# Minibinder Design Against a PqqD Family Protein

The target is a PqqD family protein from Chitinophagaceae, possibly a single domain of it.

Target sequence: MSYQFNAKDVLVTQLGEEGVAFNSATNEYFSLNETSYKILKGIENNTPVEDIIQQLEAEYDISTEECSQAVHNIIRTFIEKKLVVEA

Starting minibinder: MKKKELLKIAKKLAKNNEEIFKEAGLGDEFINVIERAFEGGEEEVLEYAKNKYRYYKKKGEEKYAKFYKILLKILMALMYANSKSFQEIQ

Folding the sequences together gives this model.
């Protein structure tokens, strides 16, 4: 699966270890915790999802399957909110 | 997050993008917009900056578009710190 950051409509910026995002097409504002911000920023930088999972797994004491499930759940939310699109 | 801390972050972002601010000749506009946001007008100035960003991006005026993009990012951070309604993604 391939995901693309919705660069046309979405601005994201860092605030400490967290982030905030704005979708100008929907006029919606989002707060992103540290994990969500890292995932969205990785997608914006065209980092493959497998690499994002490996980076997060290294930071947390969880199994690869647990980390993968959490990352894909967050990406599903990004798609629902139109911050990310499926290629 | 306190107003002073966010102003510090805003000033750091402006410093890191100083060349763009100089090229656009909009340093005074930046200060005025930030001051207006702290006076309780952050939603008004955010809408202004959003409209300017869209306008200059559409016209291909890259330096002005970059300026208003940076301004938007700063105003989003200020709105978040002032406990404006943001949808949480965890």
């Amino acid at each position: 699966m391939s995901y693309q950051f919705n660069a046309k409509d979405v601005l994201v910026t860092q605030l400490g270890e967290e982030g905030v995002a704005f979708n100008s097409a929907t006029n919606e504002y989002f707060s992103l915790n540290e994990t969500s911000y890292k995932i969205l920023k990785g997608i914006e930088n065209n980092t493959p999802v497998e690499d994002i999972i490996q980076q997060l797994e290294a930071e947390y004491d969880i199994s690869t399957e647990e980390c993968s499930q959490a990352v894909h759940n967050i990406i599903r939310t990004f798609i629902e909110k139109k911050l990310v699109v499926e290629a | 997050m306190k107003k002073k801390e966010l102003l510090k972050i805003a000033k750091k972002l402006a410093k890191n993008n100083e060349e763009i601010f100089k090229e656009a000749g909009l340093g005074d506009e930046f200060i005025n917009v930030i001051e207006r946001a702290f006076e309780g007008g952050e939603e008004e100035v955010l809408e202004y900056a959003k409209n300017k960003y869209r306008y200059y991006k559409k016209k291909g005026e890259e330096k002005y578009a970059k300026f208003y993009k940076i301004l938007l990012k700063i105003l989003m951070a200020l709105m978040y710190a002032n406990s404006k309604s943001f949808q949480e993604i965890q």

Structures and outcomes alike are computed, not measured: the effects described here are a structural model's likely but unverified predictions.

## Trial 1: I89K

The first change replaces I89 of the binder with lysine, and it is predicted to impair binding relative to the incumbent, which at this point is the starting design. I89 sits on the binder's only strand, near the C-terminus. Its side chain packs against F30, L32, T77 and F78 of the target, a largely greasy pocket, while its backbone hydrogen-bonds with S31, N33 and S36. For K89 the model finds no placement it can trust, so there are no new contacts to compare. The likely reason is charge: lysine brings a positive amine to a place where isoleucine was buried among nonpolar side chains. I89 stays.

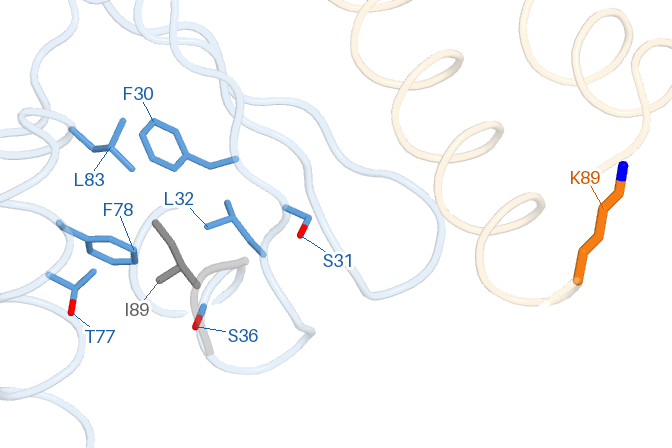
I89K, with the variant laid onto the earlier design's pose: the old side chain is gray, the new one orange, and target residues F30, S31, L32, S36, T77, F78 and L83 are blue. These views use one predicted model apiece and draw its polar contacts as dashes; a bond that most other predictions lack is treated as absent in the text.

## Trial 2: Q90R

Changing Q90 to arginine leaves predicted affinity about where it was. Q90 is the binder's last residue, in a loop just past the strand, and it packs on target N33. R90 reaches across N33, S36 and I74 of the target but touches each only lightly. Next door, I89 loses its backbone hydrogen bonding with N33, although its side chain is unchanged. A longer, charged side chain at this chain end seems to find no firm partner, which would fit the flat result. The incumbent is still the starting design, with Q90.

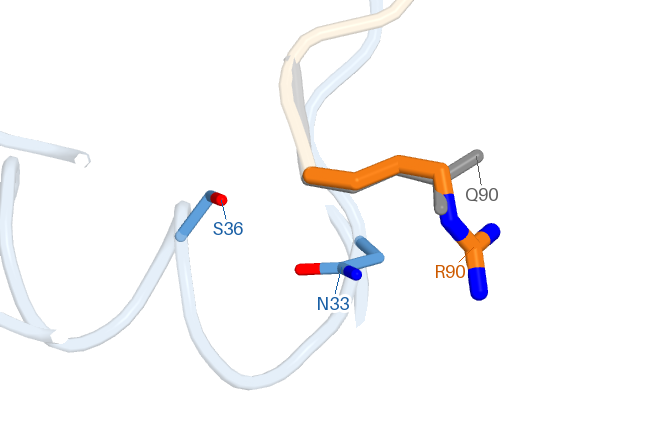
Q90R, drawn with target residues N33 and S36.

## Trial 3: F86M

With methionine in place of F86, the binder is less likely to bind, by the model. F86 lies in the loop leading into the strand, and its ring packs on V20, Y29, F30 and S31 of the target. That is a mostly hydrophobic patch with two aromatic residues in it. Once M86 is there, the model offers no reliable pose, so its contacts cannot be listed. Methionine is also hydrophobic, so greasiness alone does not appear to be enough here; the inference is that the flat, rigid aromatic ring matters. F86 is kept.

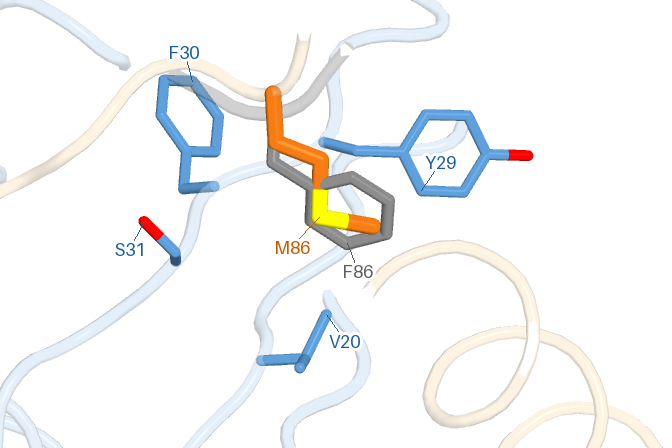
F86M, drawn with target residues V20, Y29, F30 and S31.

## Trial 4: A77V

Predicted affinity increases when A77 becomes valine. This residue is on helix 4 of the binder, facing target residues L15 and V20, and alanine is too short to do more than graze them. V77 packs properly on L15. There are shifts elsewhere too: binder L46 now packs on target F22 and binder M79 on target Y29, while F86 no longer packs on S31. A plausible reading is that valine's extra bulk fills space that alanine leaves open beside L15, though the other shifts may contribute. The design with V77 becomes the incumbent.

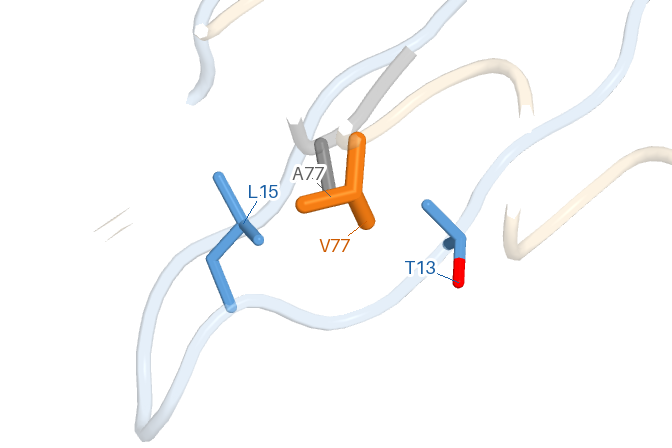
A77V, drawn with target residues T13 and L15.

## Trial 5: R54F

Replacing R54 with phenylalanine is predicted to improve binding over the incumbent. R54 is on helix 3 of the binder, where it forms a salt bridge with target D9. F54 gives up that charge pairing and instead packs on D9 and S24. Binder L46 also loses its packing on F22, so the gain comes despite two losses. The contacts alone do not make the benefit obvious, since neither D9 nor S24 is a greasy partner. One cautious inference is that a nonpolar side chain suits this spot better than a charged one. F54 joins V77 in the new incumbent.

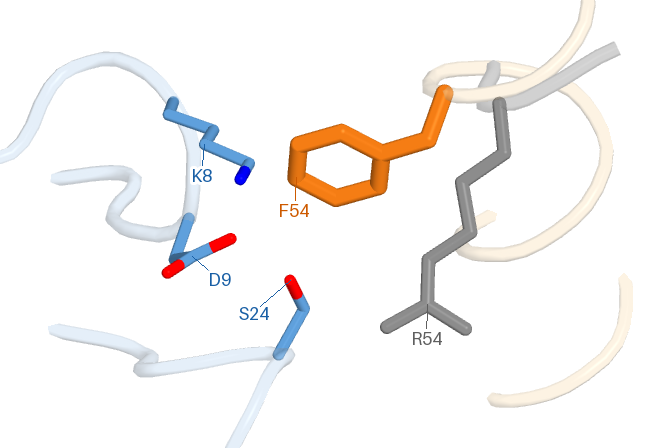
R54F, with the old binder laid onto the new pose and target residues K8, D9 and S24 drawn.

## Trial 6: K50M

The model expects weaker binding when K50 is changed to methionine. K50 is on helix 3 of the binder and, in the incumbent, packs on target F22 and S24. M50 packs on the same two residues, so the listed contacts do not explain the decline. What does change is the chemistry: lysine carries a positive charge and can hydrogen-bond through its side chain, and methionine has no charge. In the starting design, K50 does form a hydrogen bond to target N27. Losing that capacity is a reasonable suspect, but no more than that. K50 remains.

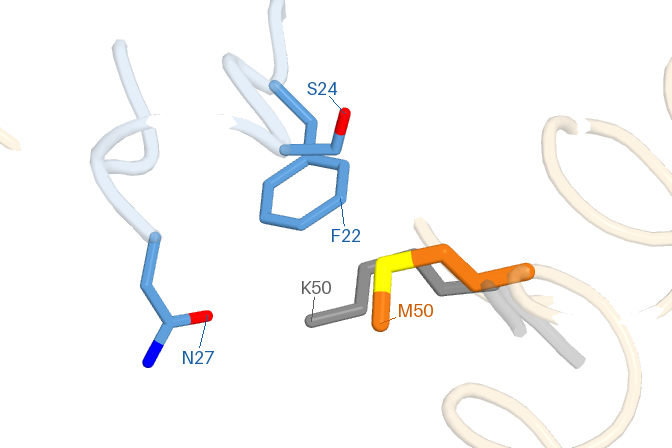
K50M, drawn with target residues F22, S24 and N27.

## Trial 7: K69Q

Swapping K69 for glutamine makes no real difference to predicted affinity. K69 is near the start of helix 4 of the binder and packs on target L11, and Q69 packs on L11 in the same way. The one recorded shift is at a distance, where binder K50 stops packing on S24. Taken with the level outcome, the preserved contact suggests that the positive charge at position 69 does little for binding, and that the side chain serves mainly to cover L11. The incumbent does not change, and K69 stays in it.

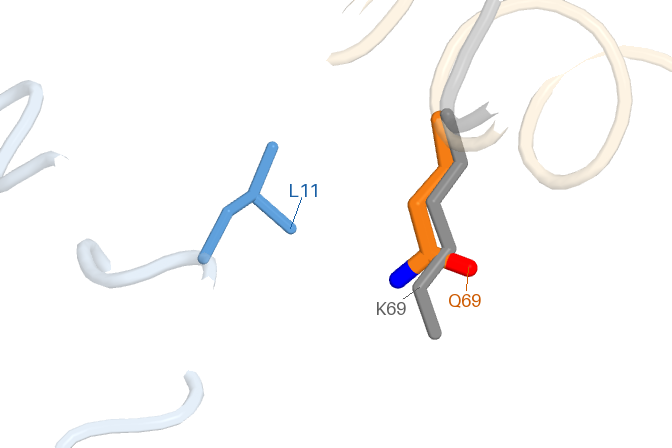
K69Q, drawn with target residue L11.

## Trial 8: F54V

This trial returns to position 54, now phenylalanine, and tries valine; the prediction comes out level with the incumbent. F54 packs on D9 and S24 of the target, whereas the smaller V54 only brushes S24. Several neighbors rearrange. Binder K57 gains a side-chain hydrogen bond to the backbone of K8, L72 packs on F22, and M76 gains Y29 but gives up L11. K50 loses S24, and M79 loses Y29. These gains and losses may roughly cancel. The result also refines trial 5: since valine does about as well, the aromatic ring is probably not what this position needs. F54 is retained.

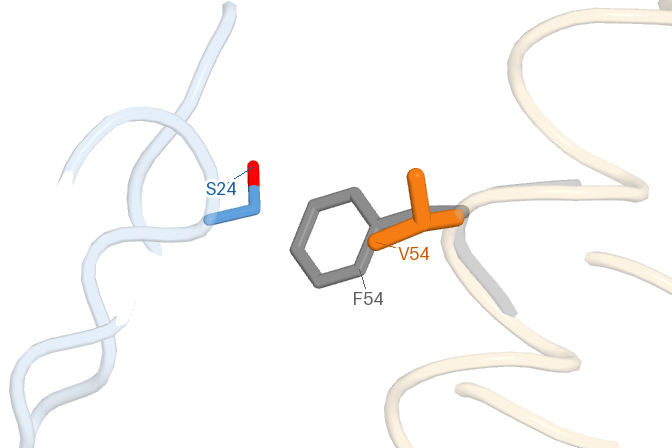
F54V, with the old binder laid onto the new pose and target residue S24 drawn.

## Trial 9: L6M

Methionine at position 6, in place of leucine, lowers predicted affinity. L6 is on helix 1 of the binder and packs on target L15, and M6 still does so. The difference appears at the binder's first residue, M1, which packs on L15 in the incumbent but no longer does with M6 present. Leucine and methionine are both hydrophobic, so polarity is not the issue. A modest difference in side-chain shape may disturb how this end of the binder covers L15, though the contacts only hint at it. L6 stays in the incumbent.

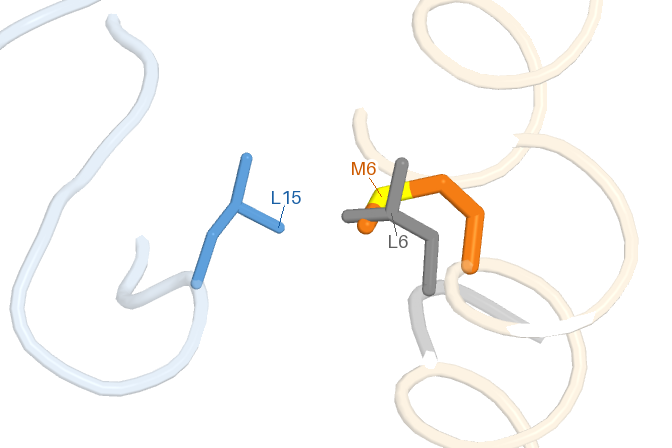
L6M, drawn with target residue L15.

## Trial 10: M76A

Cutting M76 back to alanine is predicted to impair binding. M76 lies on helix 4 of the binder, in the middle of the interface, where its long side chain packs on L11, V20, A21 and F22 of the target. With A76, the model cannot settle on a dependable pose, so no replacement contacts can be described. The simplest inference concerns size: alanine is hydrophobic enough, but far too short to cover the surface that methionine covers. The incumbent keeps M76.

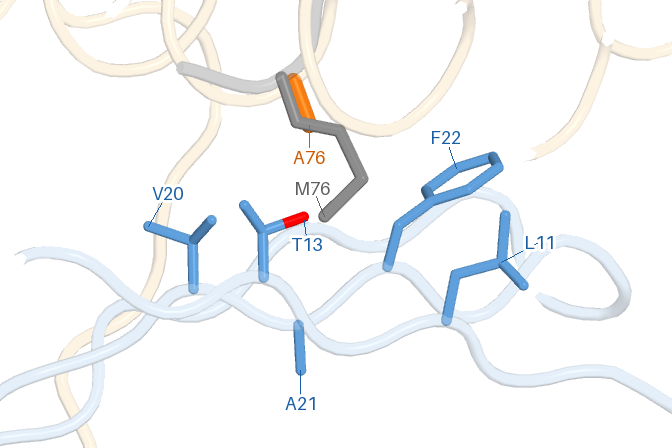
M76A, drawn with target residues L11, T13, V20, A21 and F22.

## Trial 11: L13R

Changing L13 to arginine brings a large predicted gain in affinity. L13 is on helix 1 of the binder and merely skims target T13, a poor match because leucine has nothing to offer a polar partner. R13 forms a hydrogen bond to T13 and, through its side chain, another to the backbone of Q14. No other contact shifts are recorded, so these new bonds are the natural explanation, though still an inferred one. The lesson is that the edge of a strand, with its polar groups, can reward a long side chain able to hydrogen-bond. R13 enters the incumbent alongside V77 and F54.

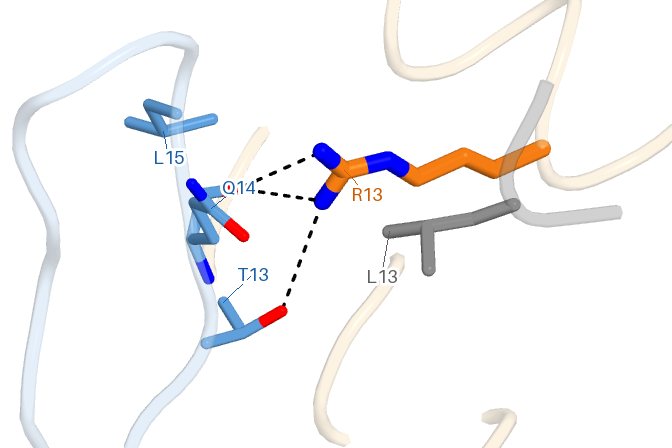
L13R, drawn with target residues T13, Q14 and L15.

## Trial 12: Q87I

Isoleucine in place of Q87 makes the design less likely to bind, by the model. Q87 is on the binder's strand. Its side chain hydrogen-bonds to E28 and K81 of the target and packs on F30, while its backbone pairs with Y29 and S31. I87 keeps the backbone pairing and the packing on F30, and adds packing on E28, but both side-chain hydrogen bonds are gone. The probable cause is that a nonpolar side chain leaves two charged target residues without a polar partner. Q87 is kept.

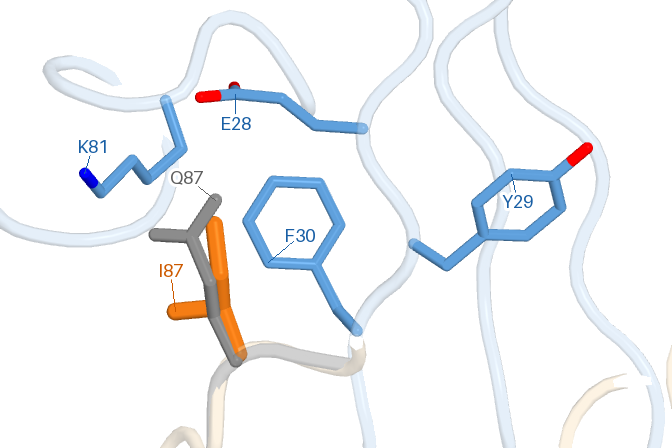
Q87I, drawn with target residues E28, Y29, F30 and K81.

## Trial 13: M76L

At position 76, leucine in place of methionine leaves the prediction essentially unchanged. M76 packs on L11, V20, A21 and F22 of the target; L76 packs on F22 and Y29 instead, giving up three partners and gaining one. Despite the shorter list, predicted affinity holds. Set beside the alanine change in trial 10, this suggests that the position needs a sizeable hydrophobic side chain but is not particular about which. The incumbent carries on with M76.

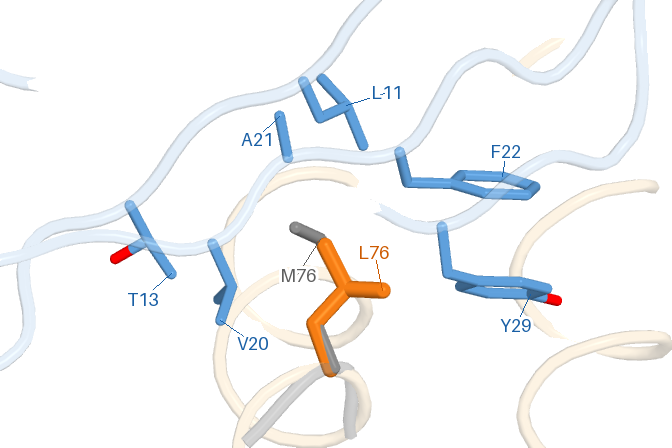
M76L, drawn with target residues L11, T13, V20, A21, F22 and Y29.

## Trial 14: K50M

The change from trial 6 is repeated on the current incumbent, which now has R13, and this time predicted affinity drops sharply. K50 packs on target F22; M50 packs on F22 and also on S24. By packing alone, methionine should be no worse, so the contacts again fail to account for the result. The inference from trial 6 still fits: lysine's charge, or its ability to hydrogen-bond, probably matters here. Why the penalty is larger in this background is unclear. K50 stays.

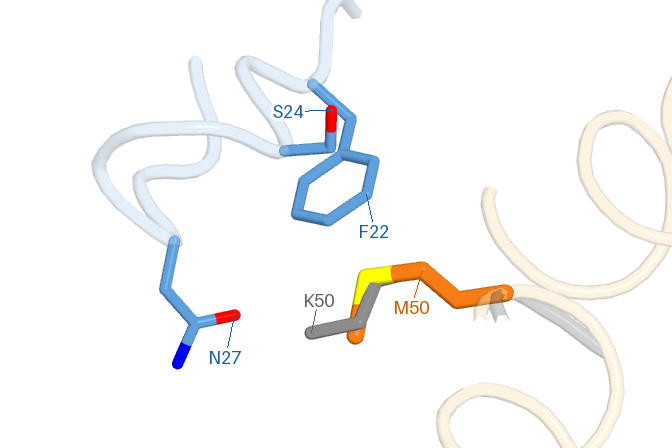
K50M in the later incumbent, drawn with target residues F22, S24 and N27.

## Trial 15: M79Q

Glutamine at position 79 is predicted to weaken binding. M79 is on helix 4 of the binder and packs on target Y29, and Q79 packs there as well. The two side chains are similar in length, so polarity is the clearest difference. Glutamine's amide is probably less at home than methionine against an aromatic ring, although the contact list does not show this directly. M79 remains in the incumbent.

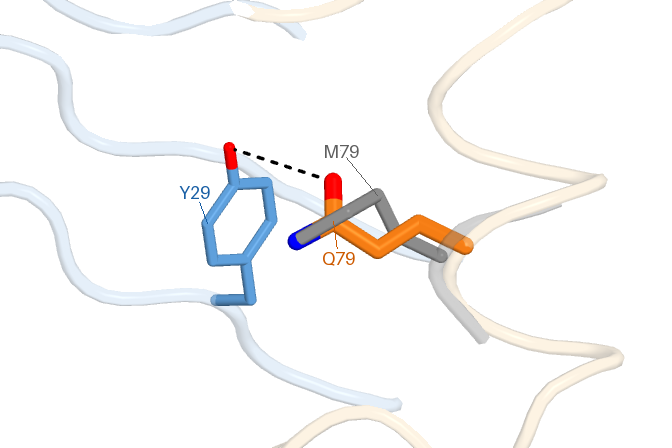
M79Q, drawn with target residue Y29.

## Trial 16: Y53W

Exchanging Y53 for tryptophan raises predicted affinity. Y53 is on helix 3 of the binder and packs on target L11, as does W53. Elsewhere, binder K50 now hydrogen-bonds to N27 and F86 packs on S31 again. Tryptophan's larger aromatic surface may cover L11 more fully, but the distant gains could matter just as much, and the trial cannot separate them. W53 is carried forward.

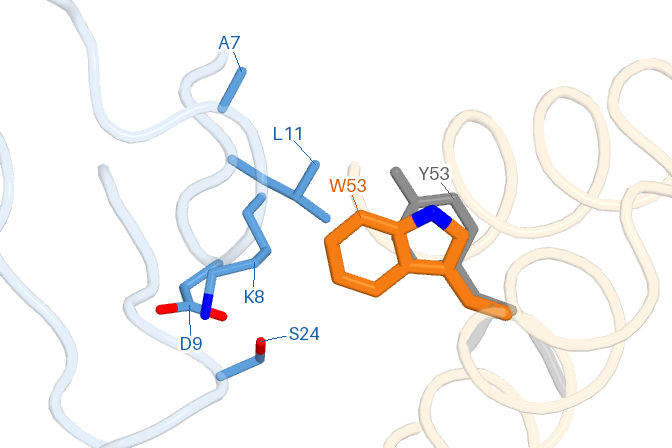
Y53W, drawn with target residues A7, K8, D9, L11 and S24.

## The final design

The design from trial 16 is the best overall, and its predicted affinity is far above that of the starting binder. It carries four changes: L13R, Y53W, R54F and A77V.

Final minibinder: MKKKELLKIAKKRAKNNEEIFKEAGLGDEFINVIERAFEGGEEEVLEYAKNKWFYYKKKGEEKYAKFYKILLKILMVLMYANSKSFQEIQ

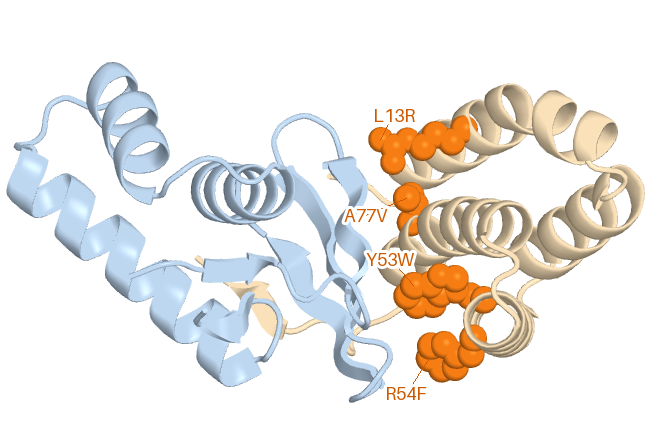
The whole final complex, with the target pale blue, the binder pale orange, and the side chains that differ from the start shown as orange spheres.

## What this target wants from a binder

The predictions favor a binder that pairs its C-terminal strand with the target and lays its helices over the neighboring hydrophobic surface. On the strand, position 89 favors a hydrophobic side chain among F30, L32, T77 and F78, and lysine should be avoided. Position 87 favors a polar one that can reach E28 and K81. Just before the strand, position 86 favors phenylalanine over methionine.

On helix 4, position 76 wants hydrophobic bulk, with methionine and leucine about equal and alanine too small. Valine beats alanine at 77, beside L15, and methionine beats glutamine at 79, against Y29. On helix 1, leucine is preferred to methionine at 6, while arginine at 13 can hydrogen-bond to T13 and Q14.

On helix 3, keep lysine at 50, even though the contacts do not fully show why. Tryptophan is favored at 53, and at 54 a nonpolar side chain is favored over arginine, whether phenylalanine or valine. Positions 69 and 90 tolerate the single changes tried there.

The broad advice is to fill gaps beside hydrophobic target residues, to answer polar groups with side chains that can hydrogen-bond, and to avoid trading one kind for the other without checking what the target offers at that spot.